A tyrosine on a short helix is the landmark of this site on the YiiX/YebB-like N1pC/P60 family cysteine hydrolase from Lutibacter, the target for an 84-residue minibinder.

Target sequence: MKDVKNGDLILRCGRSTESYAIHLADSNAEFTHIGIIKIENNIPYVIHAVPHKNNFIKKERLNEFLNPKKASKVAIYRTNFNSTILKNVVMQANTFFEKKYIFDNEYNLQTNTKLYCTELILKSFQNAGIHLNVQTKKIKYVIGNHAIIFPSEFTKKPHFKRVI

Starting binder: MDSAKKLDKAVEKNPNKEEIEKAAKEFVKEAKKLRGGKPKTKKEALKKAKKIEKKLDFEFDDSPEGAISFLQSIEDMEKLLGLN

Computed backbone of the complex, before any changes:
């Protein structure tokens, strides 16, 4: 996958029960997880929120994110924002990693120190001054009637075009 | 073919929701039996998740946090499928 650029959104359909729960909750889901690409010294990294040891925001090499044991499908969506804006968006995402923000298992949009995969993306753009108009969906079958943002909210926006 | 592999295959083929729901119902029923009661601690969550992983051959992130997420997602699927 040689053509990724800084600020690309990368999506995967995960081989996990968390991913399968999203498939059941979002009837049109092609992808169940989202991250953002950061290019460092010509090496692509993915910054994303995923459950793992200590639940810190994860920054891993692209080939690890694309590991077939973790991902059954992948896509890259690219934005038409200029490179200066995207550099800032990516810096905001990297700050969540550097400050050891924690994955938000409760899907609470009001919590600024705990994030989930789509909230990470939304807040990175917001902190860069870009307001993406994404919609939340209420999951009436989950205790507490949580409102969450599905990855499909980003892939359907005209700002983002699938390039892989 | 066990229920975990059926679920993986159903999602991978990108089939209609009905096929995913059918495979998921089988998996959730088996996973809940193996889990037994809900875990009260991070260490208990890890033990229960490892039991499911071994018996159903379904991987999760090998950490207490991954185990909690794995077990919670099984409960989420159960509720979304209307099995309770």
């Amino acid at each position: 996958m040689k053509d990724v650029k800084n600020g690309d959104l990368i999506l995967r359909c995960g081989r996990s029960t968390e991913s399968y729960a999203i498939h059941l909750a979002d009837s049109n889901a092609e992808f169940t997880h989202i991250g953002i690409i950061k290019i460092e010294n010509n090496i692509p990294y993915v910054i994303h929120a995923v459950p793992h040891k200590n639940n810190f925001i994860k920054k891993e090499r692209l080939n690890e994110f694309l590991n077939p044991k973790k991902a059954s499908k992948v896509a890259i969506y690219r934005t038409n924002f200029n490179s200066t804006i995207l550099k800032n968006v990516v810096m905001q995402a990297n700050t969540f990693f550097e400050k050891k923000y924690i994955f938000d298992n409760e899907y609470n949009l009001q919590t600024n120190t705990k994030l989930y995969c789509t909230e990470l993306i939304l807040k990175s753009f917001q902190n860069a001054g870009i307001h993406l108009n994404v919609q939340t969906k209420k999951i009436k079958y989950v205790i507490g009637n949580h409102a969450i943002i599905f990855p499909s909210e980003f892939t359907k926006k005209p700002h983002f075009k699938r390039v892989i | 073919m066990d229920s975990a592999k059926k679920l993986d295959k159903a999602v991978e083929k990108n089939p209609n929701k009905e096929e995913i729901e059918k495979a998921a119902k089988e998996f959730v029923k088996e996973a809940k039996k193996l889990r037994g009661g809900k875990p009260k601690t991070k260490k208990e969550a890890l033990k229960k998740a490892k039991k499911i992983e071994k018996k159903l051959d379904f991987e999760f992130d090998d950490s207490p946090e991954g185990a909690i997420s794995f077990l919670q997602s099984i409960e989420d699927m159960e509720k979304l499928l209307g099995l309770n």

The structures and binding effects here all come from prediction, so treat them as plausible guesses and not measurements.

That tyrosine is the target's Tyr20, which shares its helix with Thr17, Glu18, Ala21, His23, Leu24 and Ala25. The binder's first helix meets it through Leu7, Asp8 and Val11. The binder's fourth helix lays Ser69, Phe70, Ser73, Met77, Leu80 and Leu81 along the same target helix, while its Asp61, Ser63 and Glu65 face the target loop running from Pro51 to Asn55.

Round 1 makes I20T in the binder's second helix, and predicted affinity rises. The isoleucine only grazes the target's Leu24, whereas the threonine rests against Tyr20. Binder Ala24 also reaches that ring, while Asp8 and Phe58 let go of it, and binder Glu59 forms a salt bridge with target Lys69. The benefit may come from this broader resettling. I20T is kept, giving the current lead.

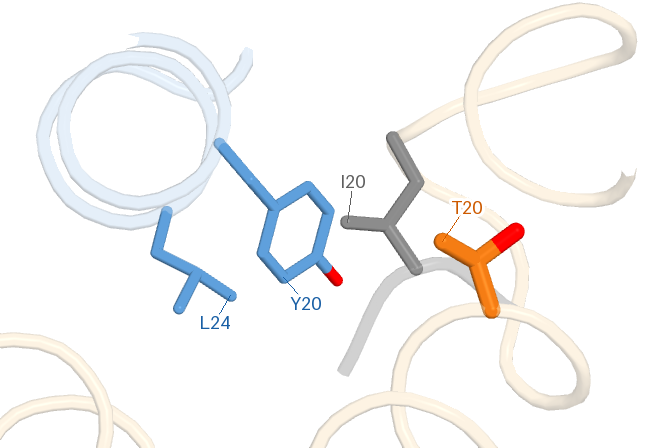
I20T beside target Tyr20 and Leu24, with the old side chain in gray, the new one in orange and target residues in blue. Dashes in these pictures mark polar contacts in a single prediction; a bond that most other predictions lack is treated as absent in the text.

Round 2 tries Q72K/L81K on the fourth helix, and the design ranks worse. Binder Gln72 lies against target Gln110 and Thr111, but a lysine there hardly reaches the target. Lys81 stays on target Leu24 and hydrogen bonds to its backbone, though it puts a charge beside a hydrophobic side chain. Either mutation could be responsible, and both are dropped.

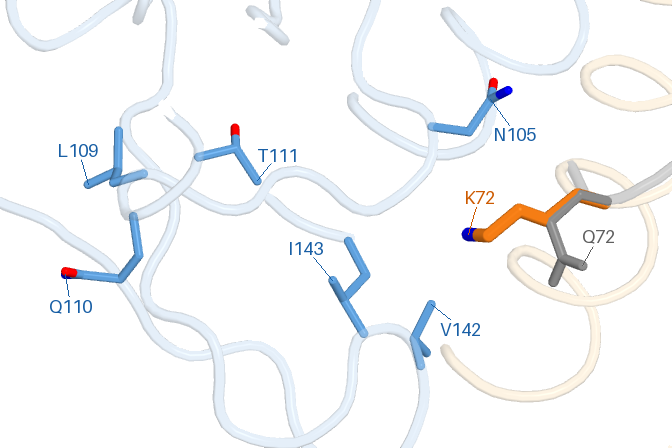
Q72K with target residues including Asn105, Gln110, Thr111 and Val142.

With S69A in round 3, computed binding goes down. Alanine still touches the target's Pro51 but has no hydroxyl to donate a hydrogen bond to the Glu18 carboxylate. Losing that bond is the likeliest cost, though the salt bridge from binder Glu59 also disappears. The serine stays.

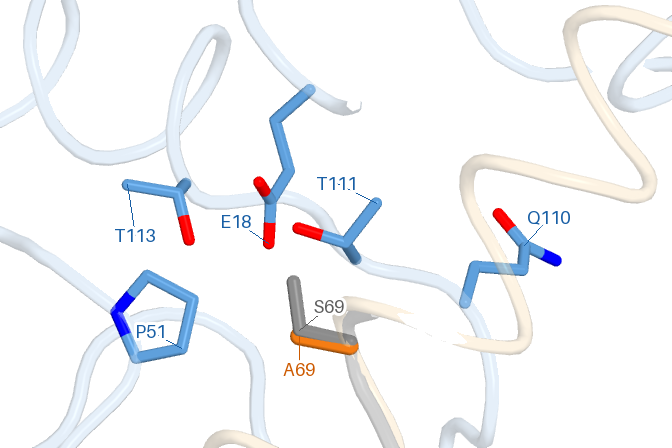
S69A near target Glu18 and Pro51.

Round 4 puts S63G in the loop before the fourth helix, and predicted affinity falls sharply. Serine sits against the target's Lys53, while glycine makes no lasting contact, and binder Glu65 loses its hold on that lysine too. Glycine probably leaves the loop too flexible as well as removing a contact, and it is not kept.

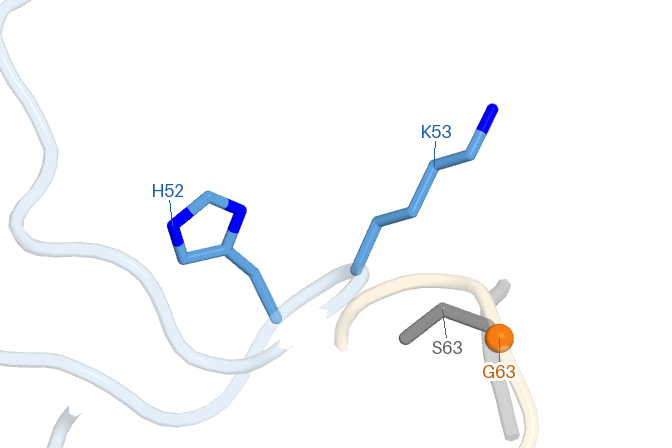
S63G facing target His52 and Lys53.

K79V, in round 5, leaves the ranking about where it was. Both side chains lean on the target's Tyr141 from the fourth helix, which suggests that the lysine's charge contributes little there. The current lead keeps Lys79.

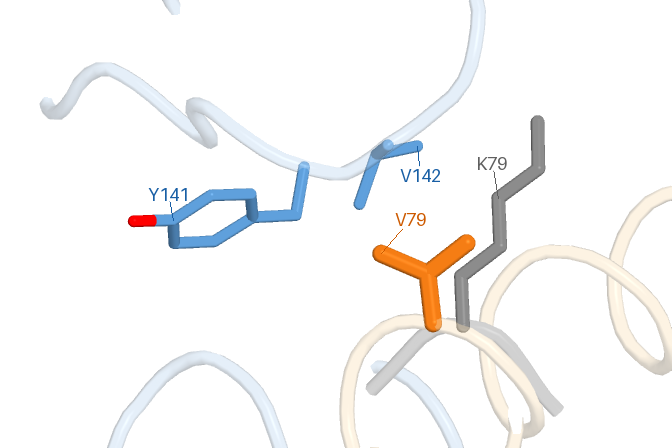
K79V next to target Tyr141 and Val142.

Round 6 combines D76M/K79A and is predicted to improve binding. Binder Asp76 touches the target's Val142, and methionine keeps that contact while extending to Ala21. Binder Ala79 still meets Tyr141. Around target Tyr20, the binder's Asp8 and Phe58 return as its Thr20 and Ala24 withdraw. A nonpolar chain plausibly suits an alanine and a valine better than a carboxylate does, but neither mutation is tested alone. Both join the current lead.

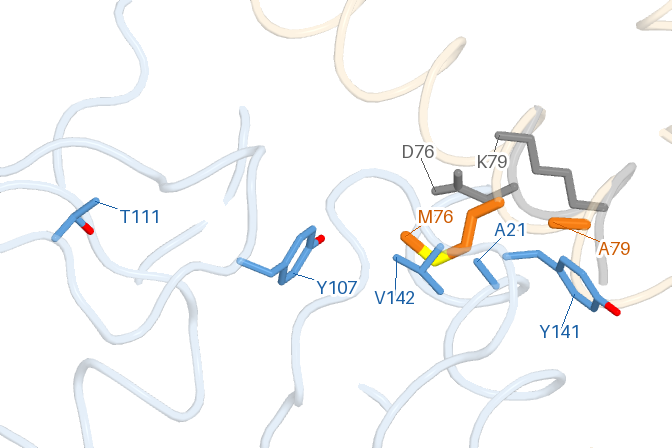
D76M/K79A with target residues including Ala21, Tyr141 and Val142.

In round 7, D8Y/L81K ranks far lower. On the first helix, Asp8 makes a salt bridge with target Arg15 and a hydrogen bond to Tyr20, and tyrosine trades both for simple packing against Tyr20. Binder Lys81 gives up the leucine's contact with Leu24 and finds no stable partner. Both losses look costly, and their shares cannot be separated. The pair is discarded.

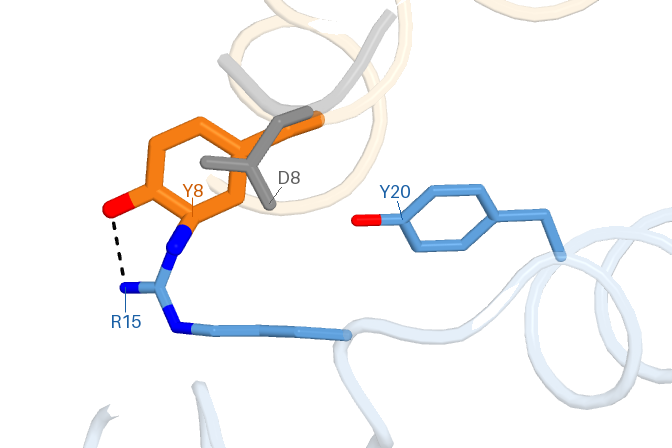
D8Y beside target Arg15 and Tyr20.

Round 8 brings I68F/L81Q to the fourth helix, and computed binding drops steeply. Phenylalanine settles against target Asn105, which the isoleucine only brushes, while glutamine keeps little of the leucine's contact with target Leu24. New contacts from binder Gln72 and Met76 to Tyr141 do not rescue it, and neither mutation stays. Every design that replaces Leu81 with a polar residue ranks lower, hinting that it should be hydrophobic, although each also carries a second mutation.

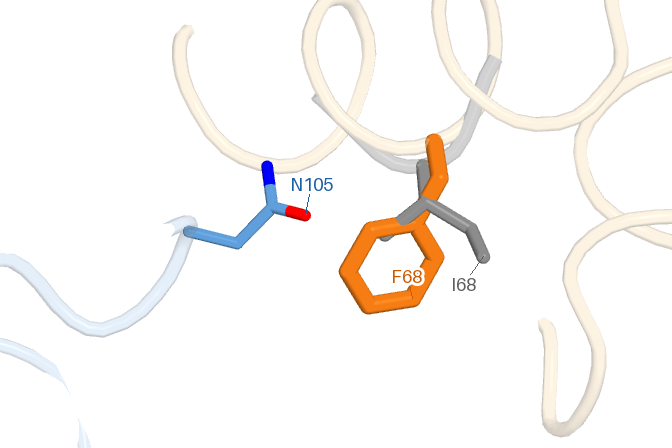
I68F next to target Asn105.

S69F, in round 9, is predicted to impair binding severely. The ring touches the target's Glu18, Pro51, Phe103, Asn105 and Tyr107, yet Glu18 loses its hydrogen bonds to both the serine and the backbone of binder Phe70. Covering a carboxylate while removing its partners is usually expensive. Together with S69A, this points to a preference for a small polar residue, and Ser69 remains.

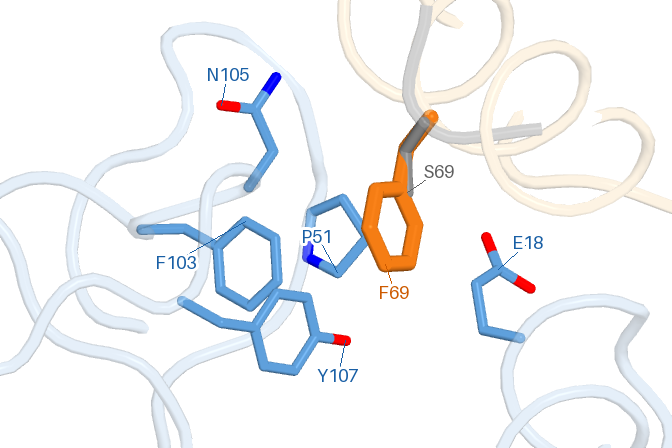
S69F among target Glu18, Pro51, Phe103, Asn105 and Tyr107.

Round 10 tests G66E near the start of the fourth helix, and predicted affinity falls. Glycine lies just within reach of target Glu18, while glutamate presses on Pro51 and His52. Binder Asp61 loses His52, and Ser63 loses a hydrogen bond to the target's Lys53 backbone. The larger side chain may crowd the loop contacts, or bring a like charge too near Glu18. Glycine is retained.

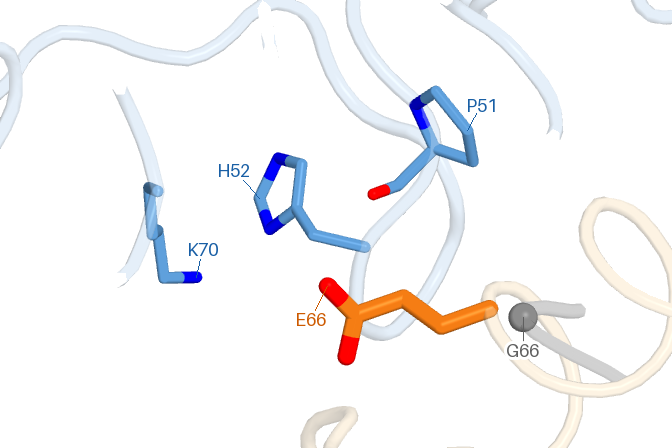
G66E with target Pro51, His52 and Lys70.

Next door, round 11 makes E65S, which ranks worse. Glutamate stretches along the target's Lys53, Asn54 and Asn55 and hydrogen bonds to the Asn54 backbone. Serine bonds to Asn55 and Asn105 instead, and binder Ser63 again loses its bond to Lys53. The new hydrogen bonds apparently do not replace the longer side chain's coverage of the loop, so Glu65 stays.

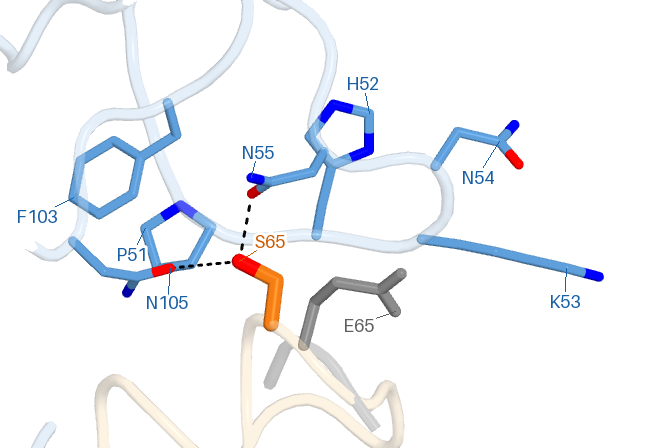
E65S with the target's Pro51 to Asn55 loop, Phe103 and Asn105.

Round 12 introduces S73N midway along the fourth helix, and computed binding goes down. Asparagine still contacts target Thr17 and Glu18 but lacks the serine's hydrogen bond to Thr17. Binder Ser69 and Phe70 also lose their bonds to Glu18, as if the extra bulk wedges the helices apart. The mutation is dropped.

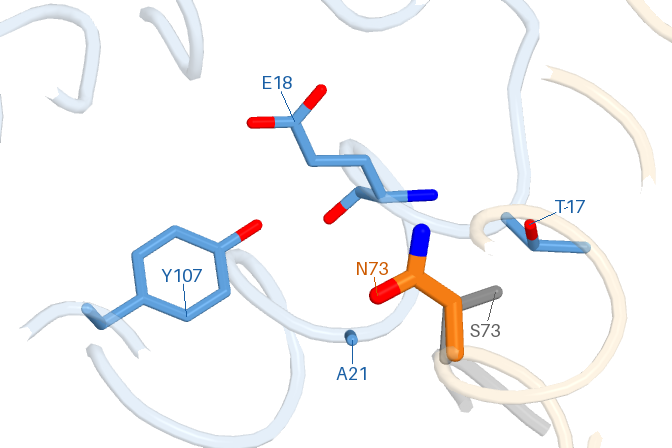
S73N facing target Thr17, Glu18, Ala21 and Tyr107.

With M77S in round 13, the design ranks far worse. Binder Met77 spans the target's Thr17, Tyr20, Ala21 and Leu24. With serine, the binder cannot be placed reliably on the target, so there are no new contacts to interpret. The long nonpolar side chain presumably anchors the middle of the interface, and it stays.

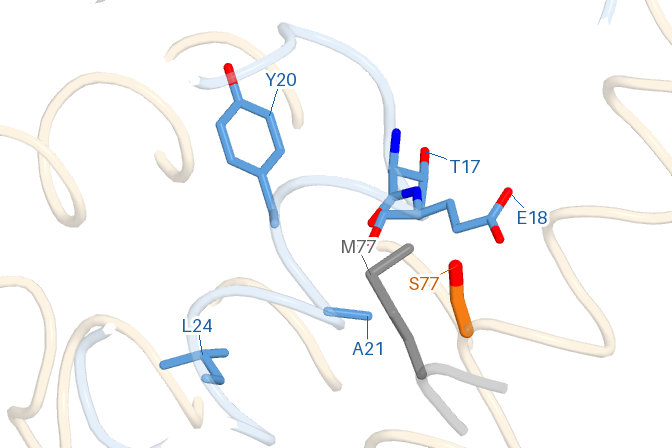
M77S with target Thr17, Glu18, Tyr20, Ala21 and Leu24.

Round 14 tries S73G, and predicted affinity rises. Glycine gives up the side-chain hydrogen bond and only skims target Thr17, Glu18 and Ala21. Meanwhile, the backbone of binder Phe70 switches its bond from Glu18 to Thr17, and binder Glu12 gains a backbone hydrogen bond with target Lys73. Glycine usually costs helix stability, but the order of glycine, serine and asparagine suggests that room for a close approach matters more here. S73G enters the current lead.

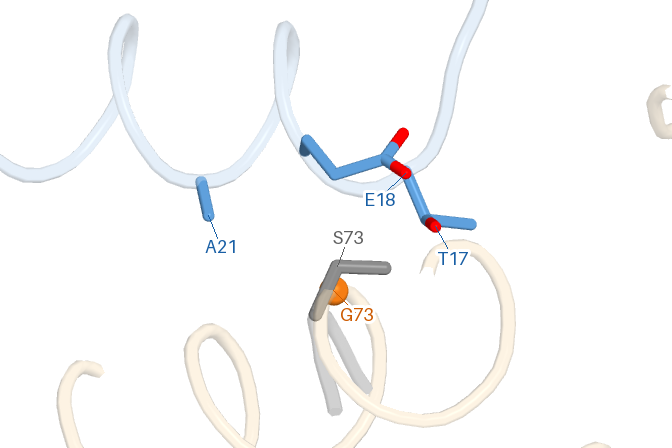
S73G facing target Thr17, Glu18 and Ala21.

S63R, in round 15, leaves computed binding essentially unchanged. Arginine loses the hydrogen bond to the target's Lys53 backbone but still lies against that residue. Read alongside S63G, this suggests that having a side chain here matters more than the particular bond. The current lead keeps serine.

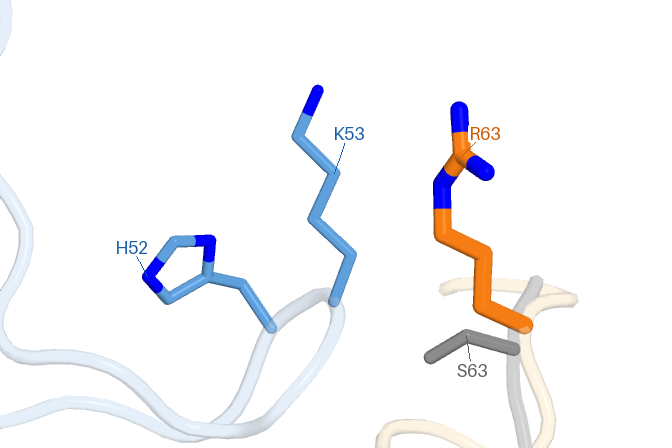
S63R beside target His52 and Lys53.

Round 16 makes A79L, and predicted affinity holds about level. Leucine contacts target Tyr141 just as alanine, valine and lysine do, so extra hydrophobic bulk seems to buy little at this position. Ala79 is retained.

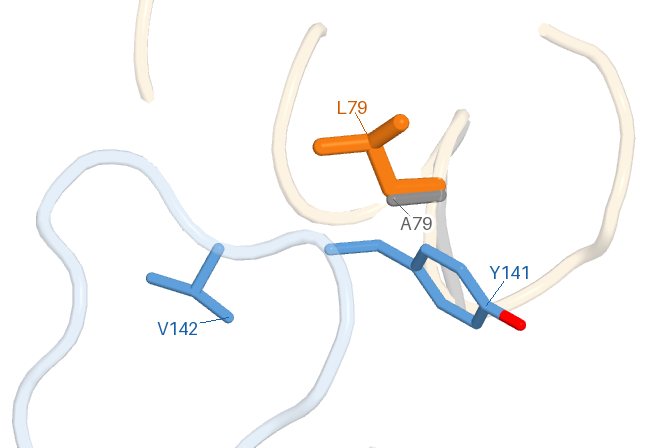
A79L next to target Tyr141 and Val142.

In round 17, L80I ranks higher. In the current lead, Leu80 touches target Ala21 and Ala25, and isoleucine adds Leu24 and Ile139. Branching closer to the backbone appears to fit this nonpolar patch better at the same size. Elsewhere, binder Asn14 gains a hydrogen bond to the target's Asn28 backbone, while Ser63 loses its bond to Lys53. L80I is carried forward.

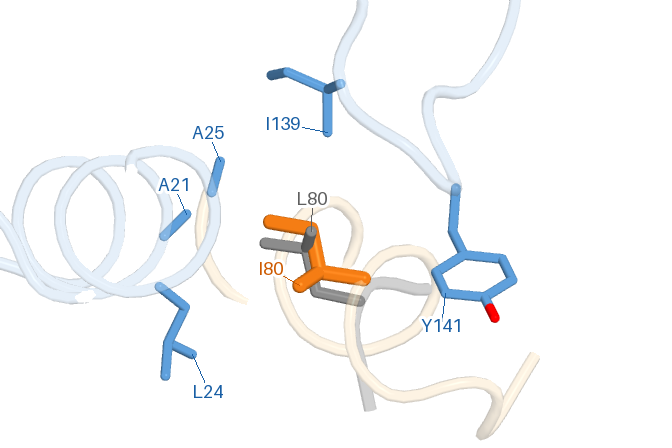
L80I among target Ala21, Leu24, Ala25, Ile139 and Tyr141.

Round 18 pairs V11Y/A79F and is predicted to impair binding. Tyrosine keeps the valine's contacts with target Tyr20 and His23, reaches Cys13, and hydrogen bonds to Thr32 and the Gly14 backbone. Phenylalanine adds target Lys140 to Tyr141. However, binder Asp8 no longer lies against Arg15, and binder Glu12 and Asn14 lose their bonds to target Lys73 and Asn28. The tyrosine may displace the first helix, though the phenylalanine could also contribute. Neither is kept.

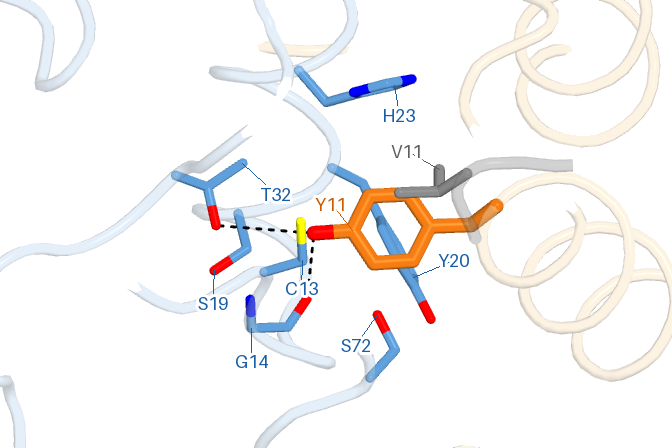
V11Y with target residues including Cys13, Gly14, Tyr20, His23 and Thr32.

The best design overall is the one from round 17, carrying I20T/S73G/D76M/K79A/L80I. It ranks far better than the start, and its interface is predicted with confidence.

Final binder: MDSAKKLDKAVEKNPNKEETEKAAKEFVKEAKKLRGGKPKTKKEALKKAKKIEKKLDFEFDDSPEGAISFLQGIEMMEAILGLN

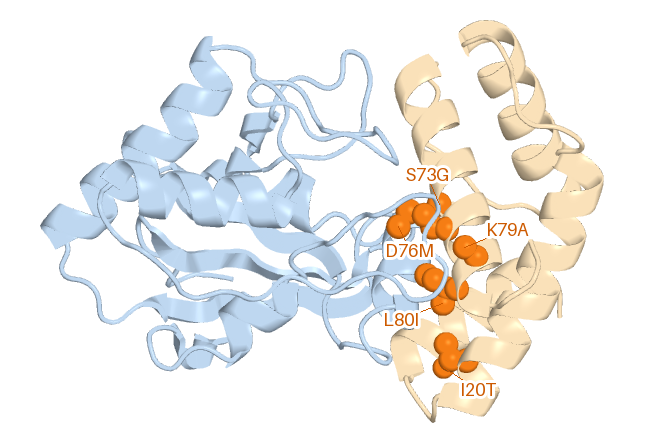
The final complex, with the target in pale blue, the binder in pale orange and side chains that differ from the start as orange spheres.

Against this target, the predictions favor a binder helix lying close along the Thr17 to Ala25 stretch. On the binder, that means a long hydrophobic Met77 at the center, isoleucine at 80, and probably nonpolar residues at 76 and 81, although those two are only tested in pairs. Positions 66 and 73 do best as glycine among the residues tried. Position 69 favors serine over alanine or phenylalanine, even though its hydrogen bond to target Glu18 is absent from the final model.

Around that core, the predictions favor keeping the polar contacts: binder Glu65 along the target's Lys53 to Asn55 loop, a side chain at binder position 63 against Lys53, and probably Asp8 paired with target Arg15 and Tyr20. Binder position 79 tolerates several side chains. Threonine is favored over isoleucine at binder position 20, though the final contacts do not explain why. The changes to avoid are shrinking Met77 to serine, putting glycine at 63, and adding bulk near target Glu18. Several lower-ranking designs gain contacts while disturbing existing hydrogen bonds, so judge each mutation by what its neighbors lose as well as by what it touches.